Engineer: The target is a thioesterase domain-containing protein from Gammaproteobacteria.

Its sequence is: MDKHNQDQLLLDWQERVGAARQEQDPQSLLDMIPYSAFIGAQAKVDDQRLLYWLDKRASNIGNPSLPAIHGGVIGGFLELAAAIEIIYSLNVTDMPKVVDFSLDYLRPGRYKTIYASCEVMRQGRKLVNVSATAWQDDEQTPIATARCHFLI

The starting minibinder is: SRKKKLIEIAKKLKKKPDPDPDPDPGHVRIRIVFDGDDVSVSVESDSPNKSAAYRALLDFILFYLYLFNN

Folding the sequences together gives this model.
């Protein structure tokens, strides 16, 4: 890959992070990540927090009998949300790198919208701890939870 | 390298039988830890048949291989 092209892509990414925060548009950050388009991940500012969601999409079905959303999609969605949370809410312009990821699947994700939210539990100089929660009908009855550590 | 380790783990997980249709796999916990070039993974499940948990772990590993480190 041409070094000039790599330098230009990095500058473009950093400019887009700045613009996303200025315009309160976390979706523009998700749009830059191919996996988000692959699963259909979306985000917006909602009531002074970031709200993430996945609308139903047949390609995300893992168990056609229920039907249920593939557990790997839900887990990837939560890690993606946690990374975007760090970039947007903590003004971190480099892509956070995961150190560890713990995921609890609590209930099947039915074939309908999945919502998620994140909370930064601790921000150190280099290490950030983020909690992520996924739900469908009731935020207090989640379908999955995750705890992540990222290097910034 | 992390990529080689993730590929090895993915190959082992792909050899497991596809999960049977299961109405409720119960509580599944997955953990992945990156330590230098090493990758540690674990999965715990309420069910004695962990097919759904292994599939979810495989998807996480494929996610890392796909997203940023191809």
């Amino acid at each position: 890959m041409d070094k000039h092209n790599q330098d230009q892509l990095l500058l473009d990414w950093q400019e887009r992070v700045g613009a996303a925060r200025q315009e309160q548009d976390p979706q523009s950050l998700l749009d830059m990540i191919p996996y988000s388009a692959f699963i259909g991940a979306q985000a917006k500012v909602d009531d002074q927090r970031l709200l993430y969601w996945l609308d139903k999409r047949a390609s995300n079905i893992g168990n056609p009998s229920l039907p249920a959303i593939h557990g790997g999609v839900i887990g990837g969605f939560l890690e993606l949300a946690a990374a975007i949370e760090i970039i947007y809410s903590l003004n971190v312009t480099d892509m956070p790198k995961v150190v560890d990821f713990s995921l609890d699947y609590l209930r099947p994700g039915r074939y309908k919208t999945i919502y998620a939210s994140c909370e930064v539990m601790r921000q150190g100089r280099k290490l950030v701890n983020v909690s992520a929660t996924a739900w469908q009908d009731d935020e207090q009855t989640p379908i999955a939870t995750a705890r992540c550590h990222f290097l910034i | 390298s992390r990529k080689k380790k993730l590929i090895e783990i993915a190959k082992k997980l792909k050899k497991k039988p596809d999960p049977d249709p299961d109405p409720d796999p119960g509580h599944v916990r997955i953990r992945i830890v990156f330590d230098g070039d090493d990758v540690s993974v674990s999965v715990e499940s309420d069910s004695p048949n962990k097919s759904a948990a292994y599939r979810a772990l495989l998807d996480f590993i494929l996610f890392y291989l796909y997203l940023f480190n191809n």

Analyst: Every structure and every effect on binding described here is computed, not measured.

Engineer: Would Arg55Ser with Tyr64Val, both in the binder's second helix, improve on the starting design?

Analyst: Probably not; it looks worse. Tyr64 lies against the target's Glu79 and hydrogen-bonds to it, whereas the short, nonpolar valine hardly reaches it. Ser55 only grazes the target's His70, and Arg55 has no steady partner. The lost bond is a plausible cause, and the starting design remains the reference.

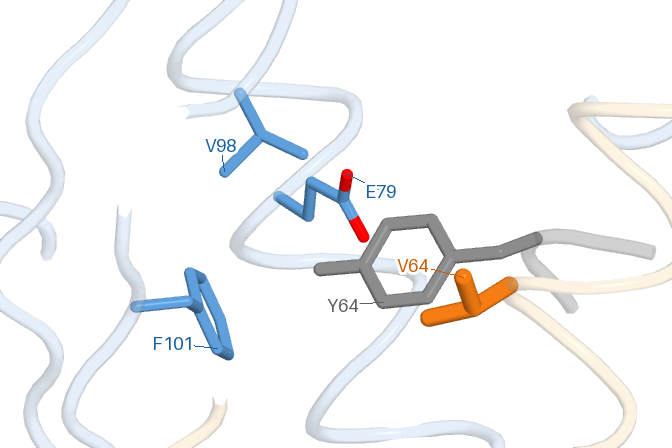
Tyr64Val, with the old side chain gray, the new one orange, and the target's Glu79, Val98 and Phe101 blue. The close-ups each come from a single predicted structure, whose polar contacts are dashed; the text follows the consensus of the predictions, so the two can differ.

Engineer: How would you characterise Val28Leu with Ile30Tyr, in the binder's first strand?

Analyst: Unfavourable: predicted binding suffers. Both positions keep their backbone hydrogen bonds to the target's strand, and Tyr30 adds contact with its Phe101 and Leu103. However, the binder's Phe60 leaves Leu103 and Tyr64 loses its bond to the target's Glu79, so the added bulk may displace the helix.

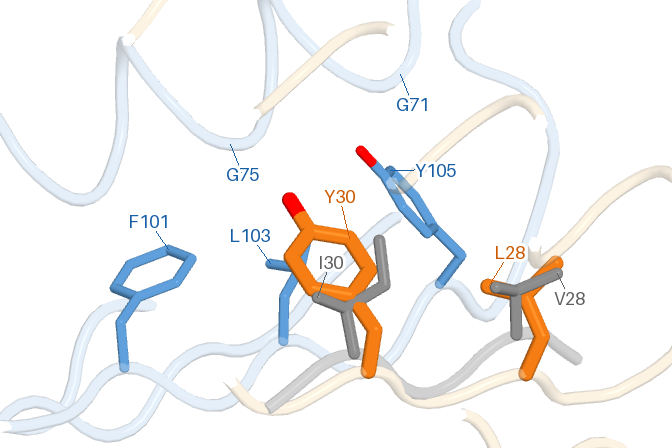
Ile30Tyr and Val28Leu beside the target's Phe101, Leu103 and Tyr105.

Engineer: Is Pro17Ala in a loop, with Ala56Leu and Asp59Glu in the second helix, beneficial, detrimental or neutral?

Analyst: Beneficial, by prediction, so this candidate becomes the reference. Leu56 offers the target's Tyr105 more nonpolar surface than alanine. Glu59, one carbon longer than aspartate, still rests on the target's His70 but moves its hydrogen bond from that residue to the backbone of neighbouring Gly71. Position 17 makes no steady contact, though the binder's Pro21, Pro23 and Asp24 now meet the target's Asn63, Leu66 and Pro108, respectively. No single substitution can take the credit.

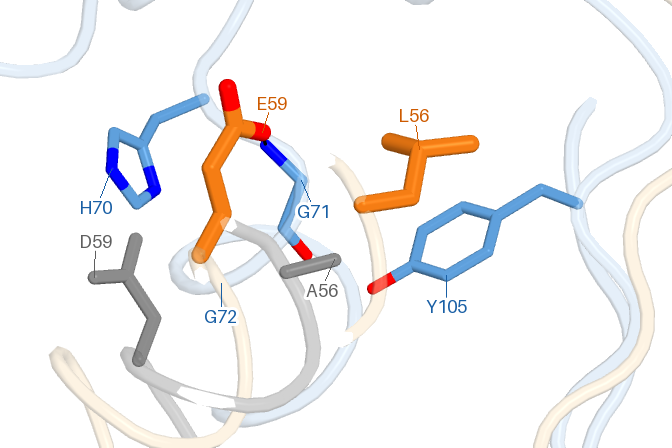
Asp59Glu and Ala56Leu with the target's His70, Gly71, Gly72 and Tyr105.

Engineer: What affinity change is expected from Arg31Gln in the first strand, together with Leu56Phe?

Analyst: A predicted decrease. Arg31 forms a salt bridge with the target's Asp100, which neutral glutamine cannot replace. Phe56 meets the target's Tyr105 as leucine does, so the larger ring finds no new partner.

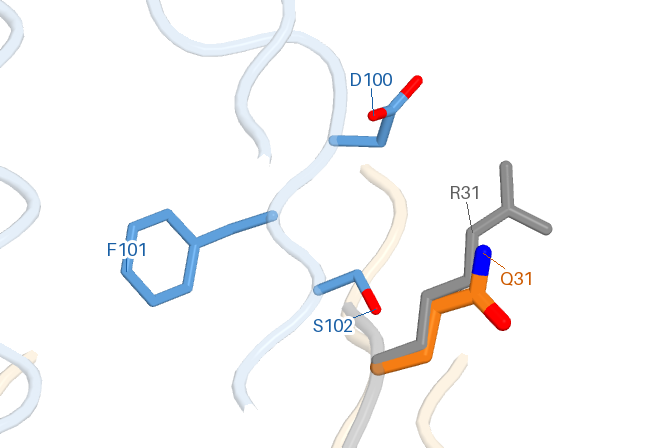
Arg31Gln opposite the target's Asp100, Phe101 and Ser102.

Engineer: Does combining Glu44Ser in the second strand with Glu59Leu and Leu67Phe in the second helix reduce affinity?

Analyst: Yes, modelled affinity falls. Leu59 still touches the target's His70, but its side chain cannot hydrogen-bond to the Gly71 backbone. That may outweigh the contact Phe67 adds with the target's Phe38. Position 44 stays out of the interface.

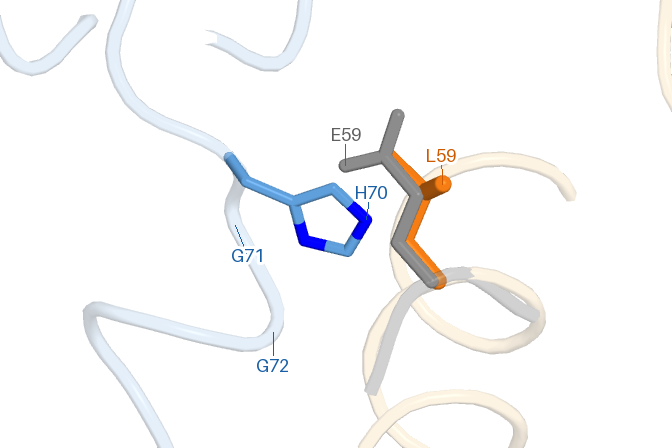
Glu59Leu beside the target's His70, Gly71 and Gly72.

Engineer: Would Pro23Ala in the loop, plus Glu59His and Phe60Val in the helix, make the binder better?

Analyst: Probably not; it looks far worse. Phe60 covers the target's Gly75 and Phe101, where glycine's lack of a side chain leaves room for a ring. Valine touches only the target's Leu103. His59 bonds to the target's His70 instead of Gly71, and Ala23 lets go of its Leu66, so several losses may add up.

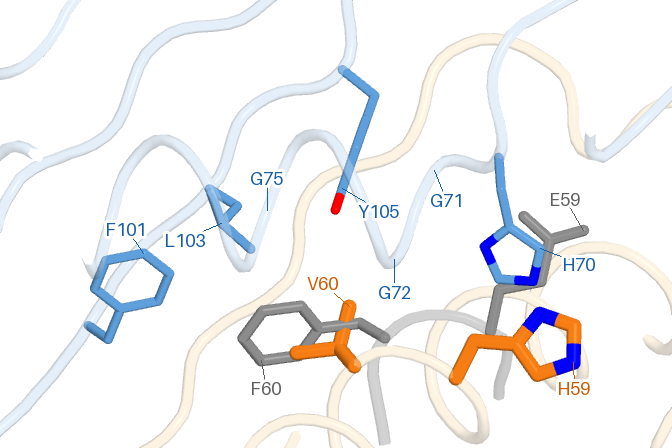
Phe60Val and Glu59His with the target's His70, Gly71, Gly75, Phe101 and Leu103.

Engineer: Characterise the effect of Arg31Ala with Phe60Tyr.

Analyst: Unfavourable: computed binding weakens. Tyr60 preserves the ring's contacts and adds a hydrogen bond to the target's Glu79, but Ala31 gives up the salt bridge to its Asp100. The missing charge may dominate; tyrosine's own effect is unresolved.

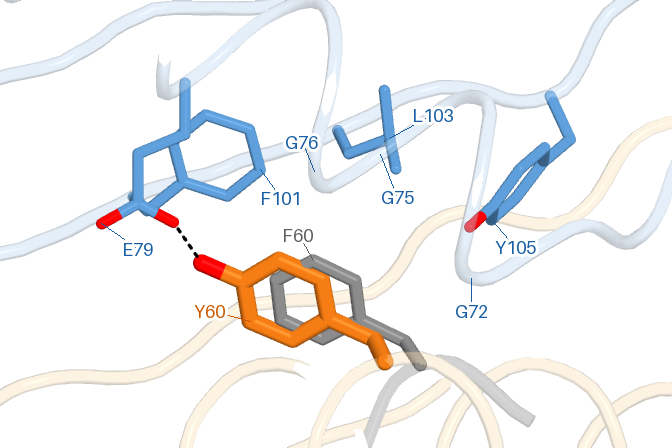
Phe60Tyr among the target's Gly75, Glu79 and Phe101.

Engineer: Which label fits Asn49Asp in a loop with Tyr64Lys: beneficial, detrimental or neutral?

Analyst: Beneficial, the predictions say, and both enter the reference. Lys64 replaces tyrosine's hydrogen bond to the target's Glu79 with a salt bridge. Position 49 has no steady contact either way, so pairing opposite charges is the likelier explanation, although the two effects are not separated.

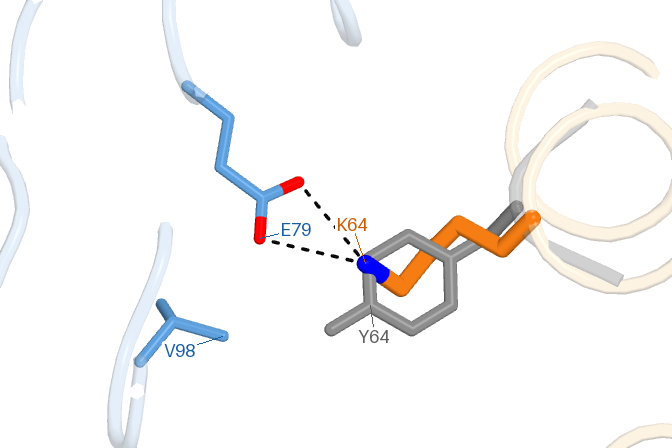
Tyr64Lys near the target's Glu79 and Val98.

Engineer: What is the expected affinity change for Val28Trp with Arg31Lys?

Analyst: A large predicted decrease. Trp28 keeps the backbone bond to the target's Tyr105 and also leans against it. Lys31, though positive, misses the target's Asp100, suggesting that arginine's reach or shape matters. The binder's loop also loses contacts with the target's Asn63 and a hydrogen bond to its Asp104.

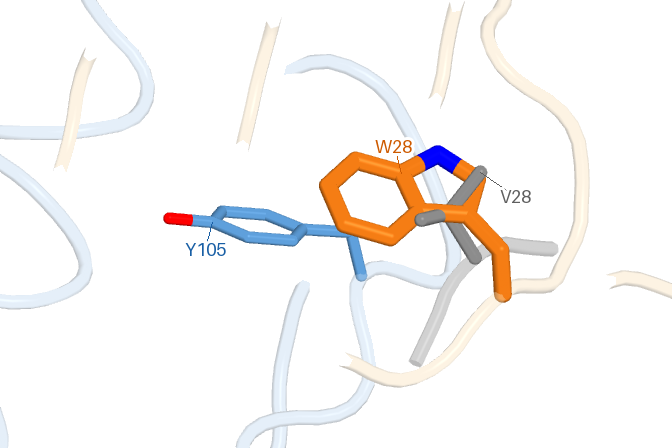
Val28Trp beside the target's Tyr105.

Engineer: Does Arg29Ser in the first strand, with Lys64Asn, reduce affinity?

Analyst: Yes, it is predicted to. Arg29 and Lys64 form salt bridges with the target's Asp104 and Glu79, respectively. Serine and asparagine hydrogen-bond to the same partners, but these acidic sites appear to prefer a positive charge.

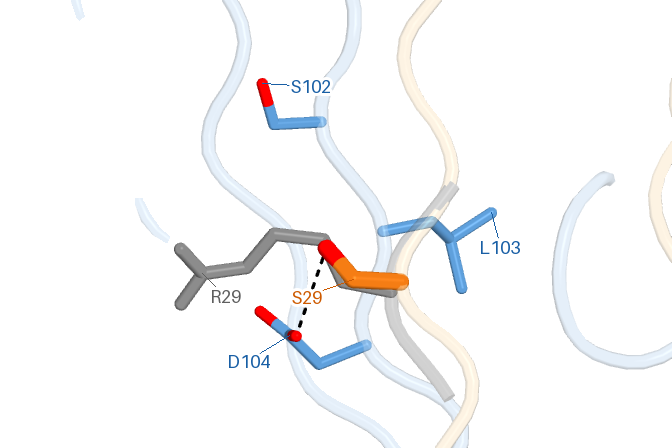
Arg29Ser opposite the target's Ser102, Leu103 and Asp104.

Engineer: Would Asp24Asn in the loop, Phe34Val in the first strand and Leu56Val make a better binder?

Analyst: Probably not; this candidate looks worse. Val34 retains the backbone bond to the target's Val99 but loses the ring's nonpolar contact with Val98 and Val99, a possible cause. Asn24 and Val56 keep their partners, while the loop slips from the target's Asn63.

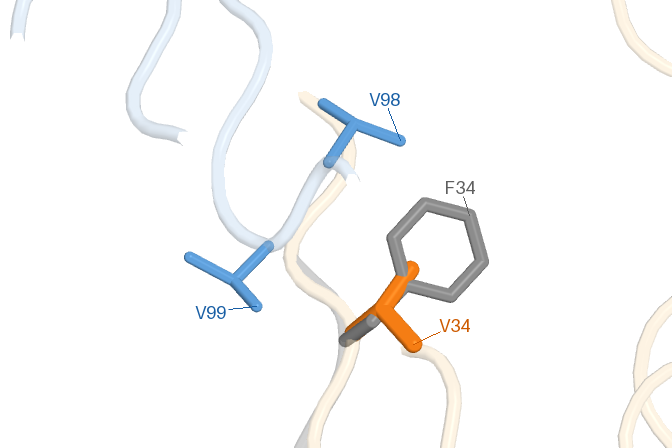
Phe34Val next to the target's Val98 and Val99.

Engineer: How does Pro21Asn in the loop, with Arg31Tyr, affect binding?

Analyst: Very unfavourably: predicted binding drops sharply. Tyr31 still lies on the target's Ser102 but has no charge to pair with its Asp100. Asn21 merely brushes the target's Asn63, losing the backbone hydrogen bond, perhaps because proline's rigidity helps position the loop.

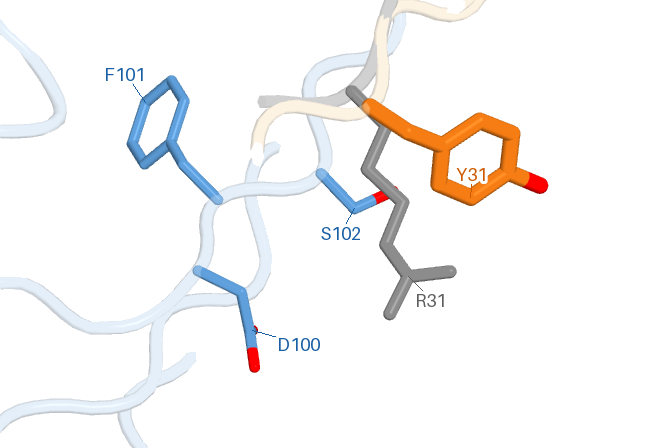
Arg31Tyr with the target's Asp100, Phe101 and Ser102.

Engineer: Choose a label for Pro21His with Phe63Thr in the second helix: beneficial, detrimental or neutral.

Analyst: Strongly detrimental, as modelled. The binder's Phe63 nestles among the target's Tyr35, Phe38, Ile39, Gly72, Val73 and Gly76. Threonine reaches only Tyr35 and Gly72, and its new bond to the Gly72 backbone seems poor compensation for underfilling a nonpolar pocket. His21 also loses touch with the target's Asn63.

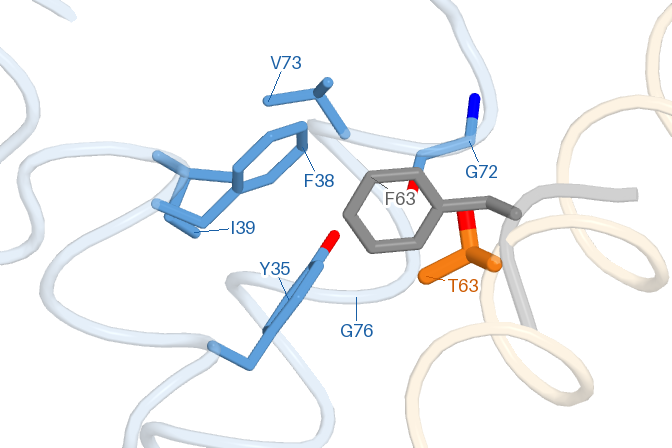
Phe63Thr among the target's Tyr35, Phe38, Ile39, Gly72, Val73 and Gly76.

Engineer: What affinity change do you expect from Val28Glu with Phe34Tyr?

Analyst: A predicted increase, making this the reference. Both positions keep their backbone bonds, and Tyr34 covers the target's Val98 and Val99 as phenylalanine does, so their own contacts do not explain the gain. Elsewhere, the binder's Arg2 gains a bond to the Val98 backbone and Phe60 reaches the target's Gly72, although Arg29 now sits near a like charge, the target's Arg147.

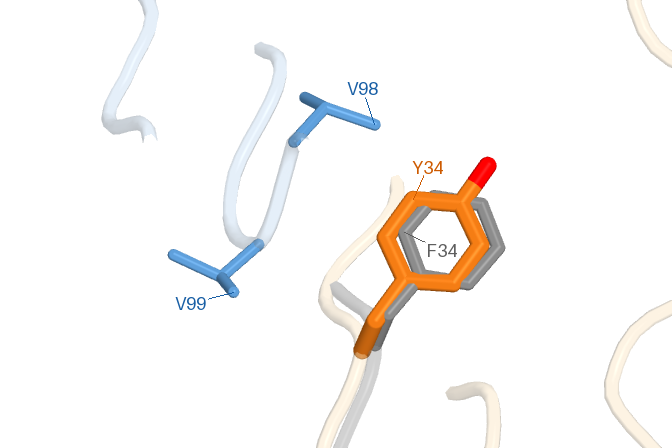
Phe34Tyr next to the target's Val98 and Val99.

Engineer: Does Asp22Gln in the loop, with Tyr34Met and Phe63Trp, reduce affinity?

Analyst: Yes, computed affinity falls steeply. Met34 keeps its backbone bond but no longer covers the target's Val98 and Val99. Trp63 loses the target's Tyr35 and Gly76, suggesting that a bigger ring fits this pocket less well. Position 22 only skims the target's Asn63 in either form.

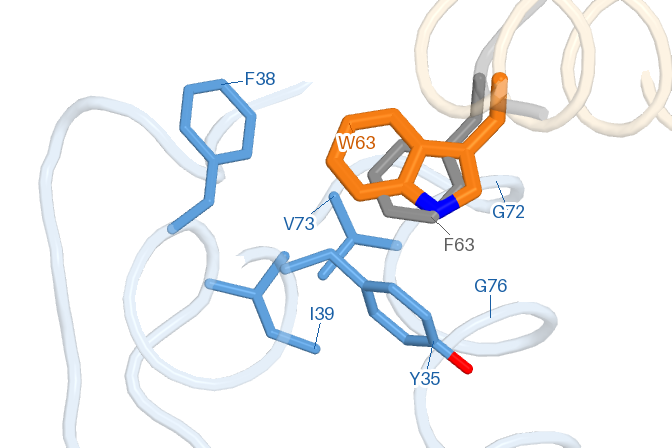
Phe63Trp among the target's Tyr35, Phe38, Ile39, Gly72, Val73 and Gly76.

Engineer: Would Arg31Trp with Leu56Glu improve the binder?

Analyst: Probably not; it looks much worse. Trp31 keeps contact with the target's Ser102 but forfeits the bridge to its Asp100. Glu56 still meets the target's Tyr105, though a charge probably suits that ring less than leucine does. The binder's Arg2, Pro21 and Pro23 lose contacts too.

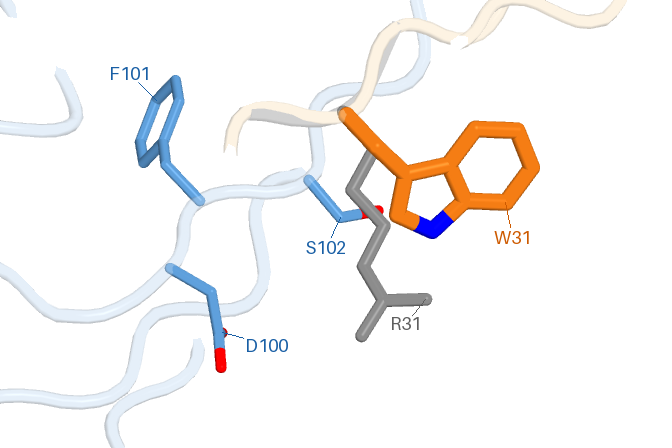
Arg31Trp opposite the target's Asp100, Phe101 and Ser102.

Engineer: Characterise the effect of Glu28Val with Lys64Leu.

Analyst: Unfavourable: binding is predicted to suffer. Restoring Val28 preserves the backbone bond to the target's Tyr105, while uncharged Leu64 loses the salt bridge and scarcely meets the target's Glu79. That loss could account for the decline, so the value of Glu28 itself remains uncertain.

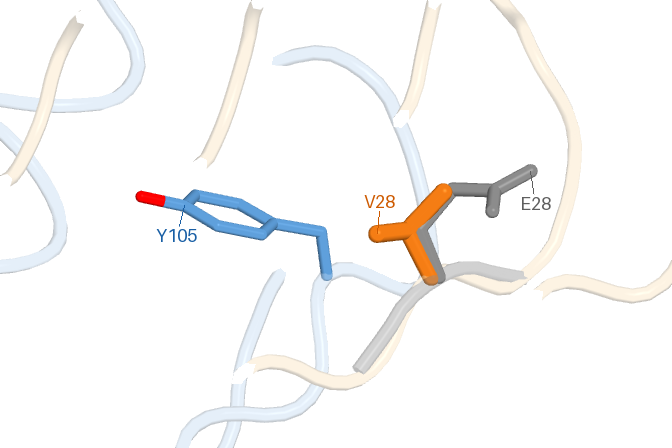
Glu28Val beside the target's Tyr105.

Engineer: Which design comes out best overall?

Analyst: The reference carrying Pro17Ala, Val28Glu, Phe34Tyr, Asn49Asp, Ala56Leu, Asp59Glu and Tyr64Lys. It is predicted to bind far better than the starting design, and its interface is modelled with confidence.

Its sequence is: SRKKKLIEIAKKLKKKADPDPDPDPGHERIRIVYDGDDVSVSVESDSPDKSAAYRLLLEFILFKLYLFNN

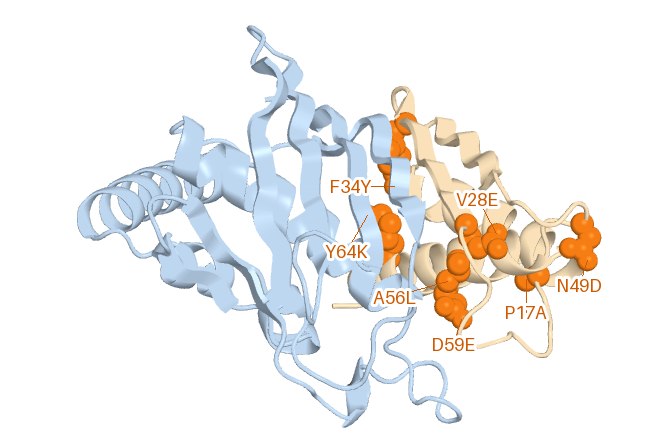
The final complex, with the target pale blue, the binder pale orange, and side chains that differ from the start as orange spheres.

Engineer: What does this target want from a binder?

Analyst: The predictions favour a strand paired with the target's own through the backbones of binder positions 28, 30, 32 and 34. They also favour positive charges facing the target's acids: Arg29 at Asp104, Arg31 at Asp100 and Lys64 at Glu79.

For nonpolar contact, they favour an aromatic ring at 34 over the target's Val98 and Val99, leucine at 56 against its Tyr105, and phenylalanines at 60 and 63 against its glycine-rich helix. Glutamate at 59 reaches the target's Gly71 backbone, and prolines at 21 and 23 appear to hold the loop in place.

Because the substitutions come in groups, each preference is an inference. On that footing, the predictions argue against replacing Arg31, even with lysine, removing the charge at 29 or 64, or giving up those prolines. They also discourage a charge at 56, losing the ring at 34 or 60, and a much smaller or larger side chain at 63.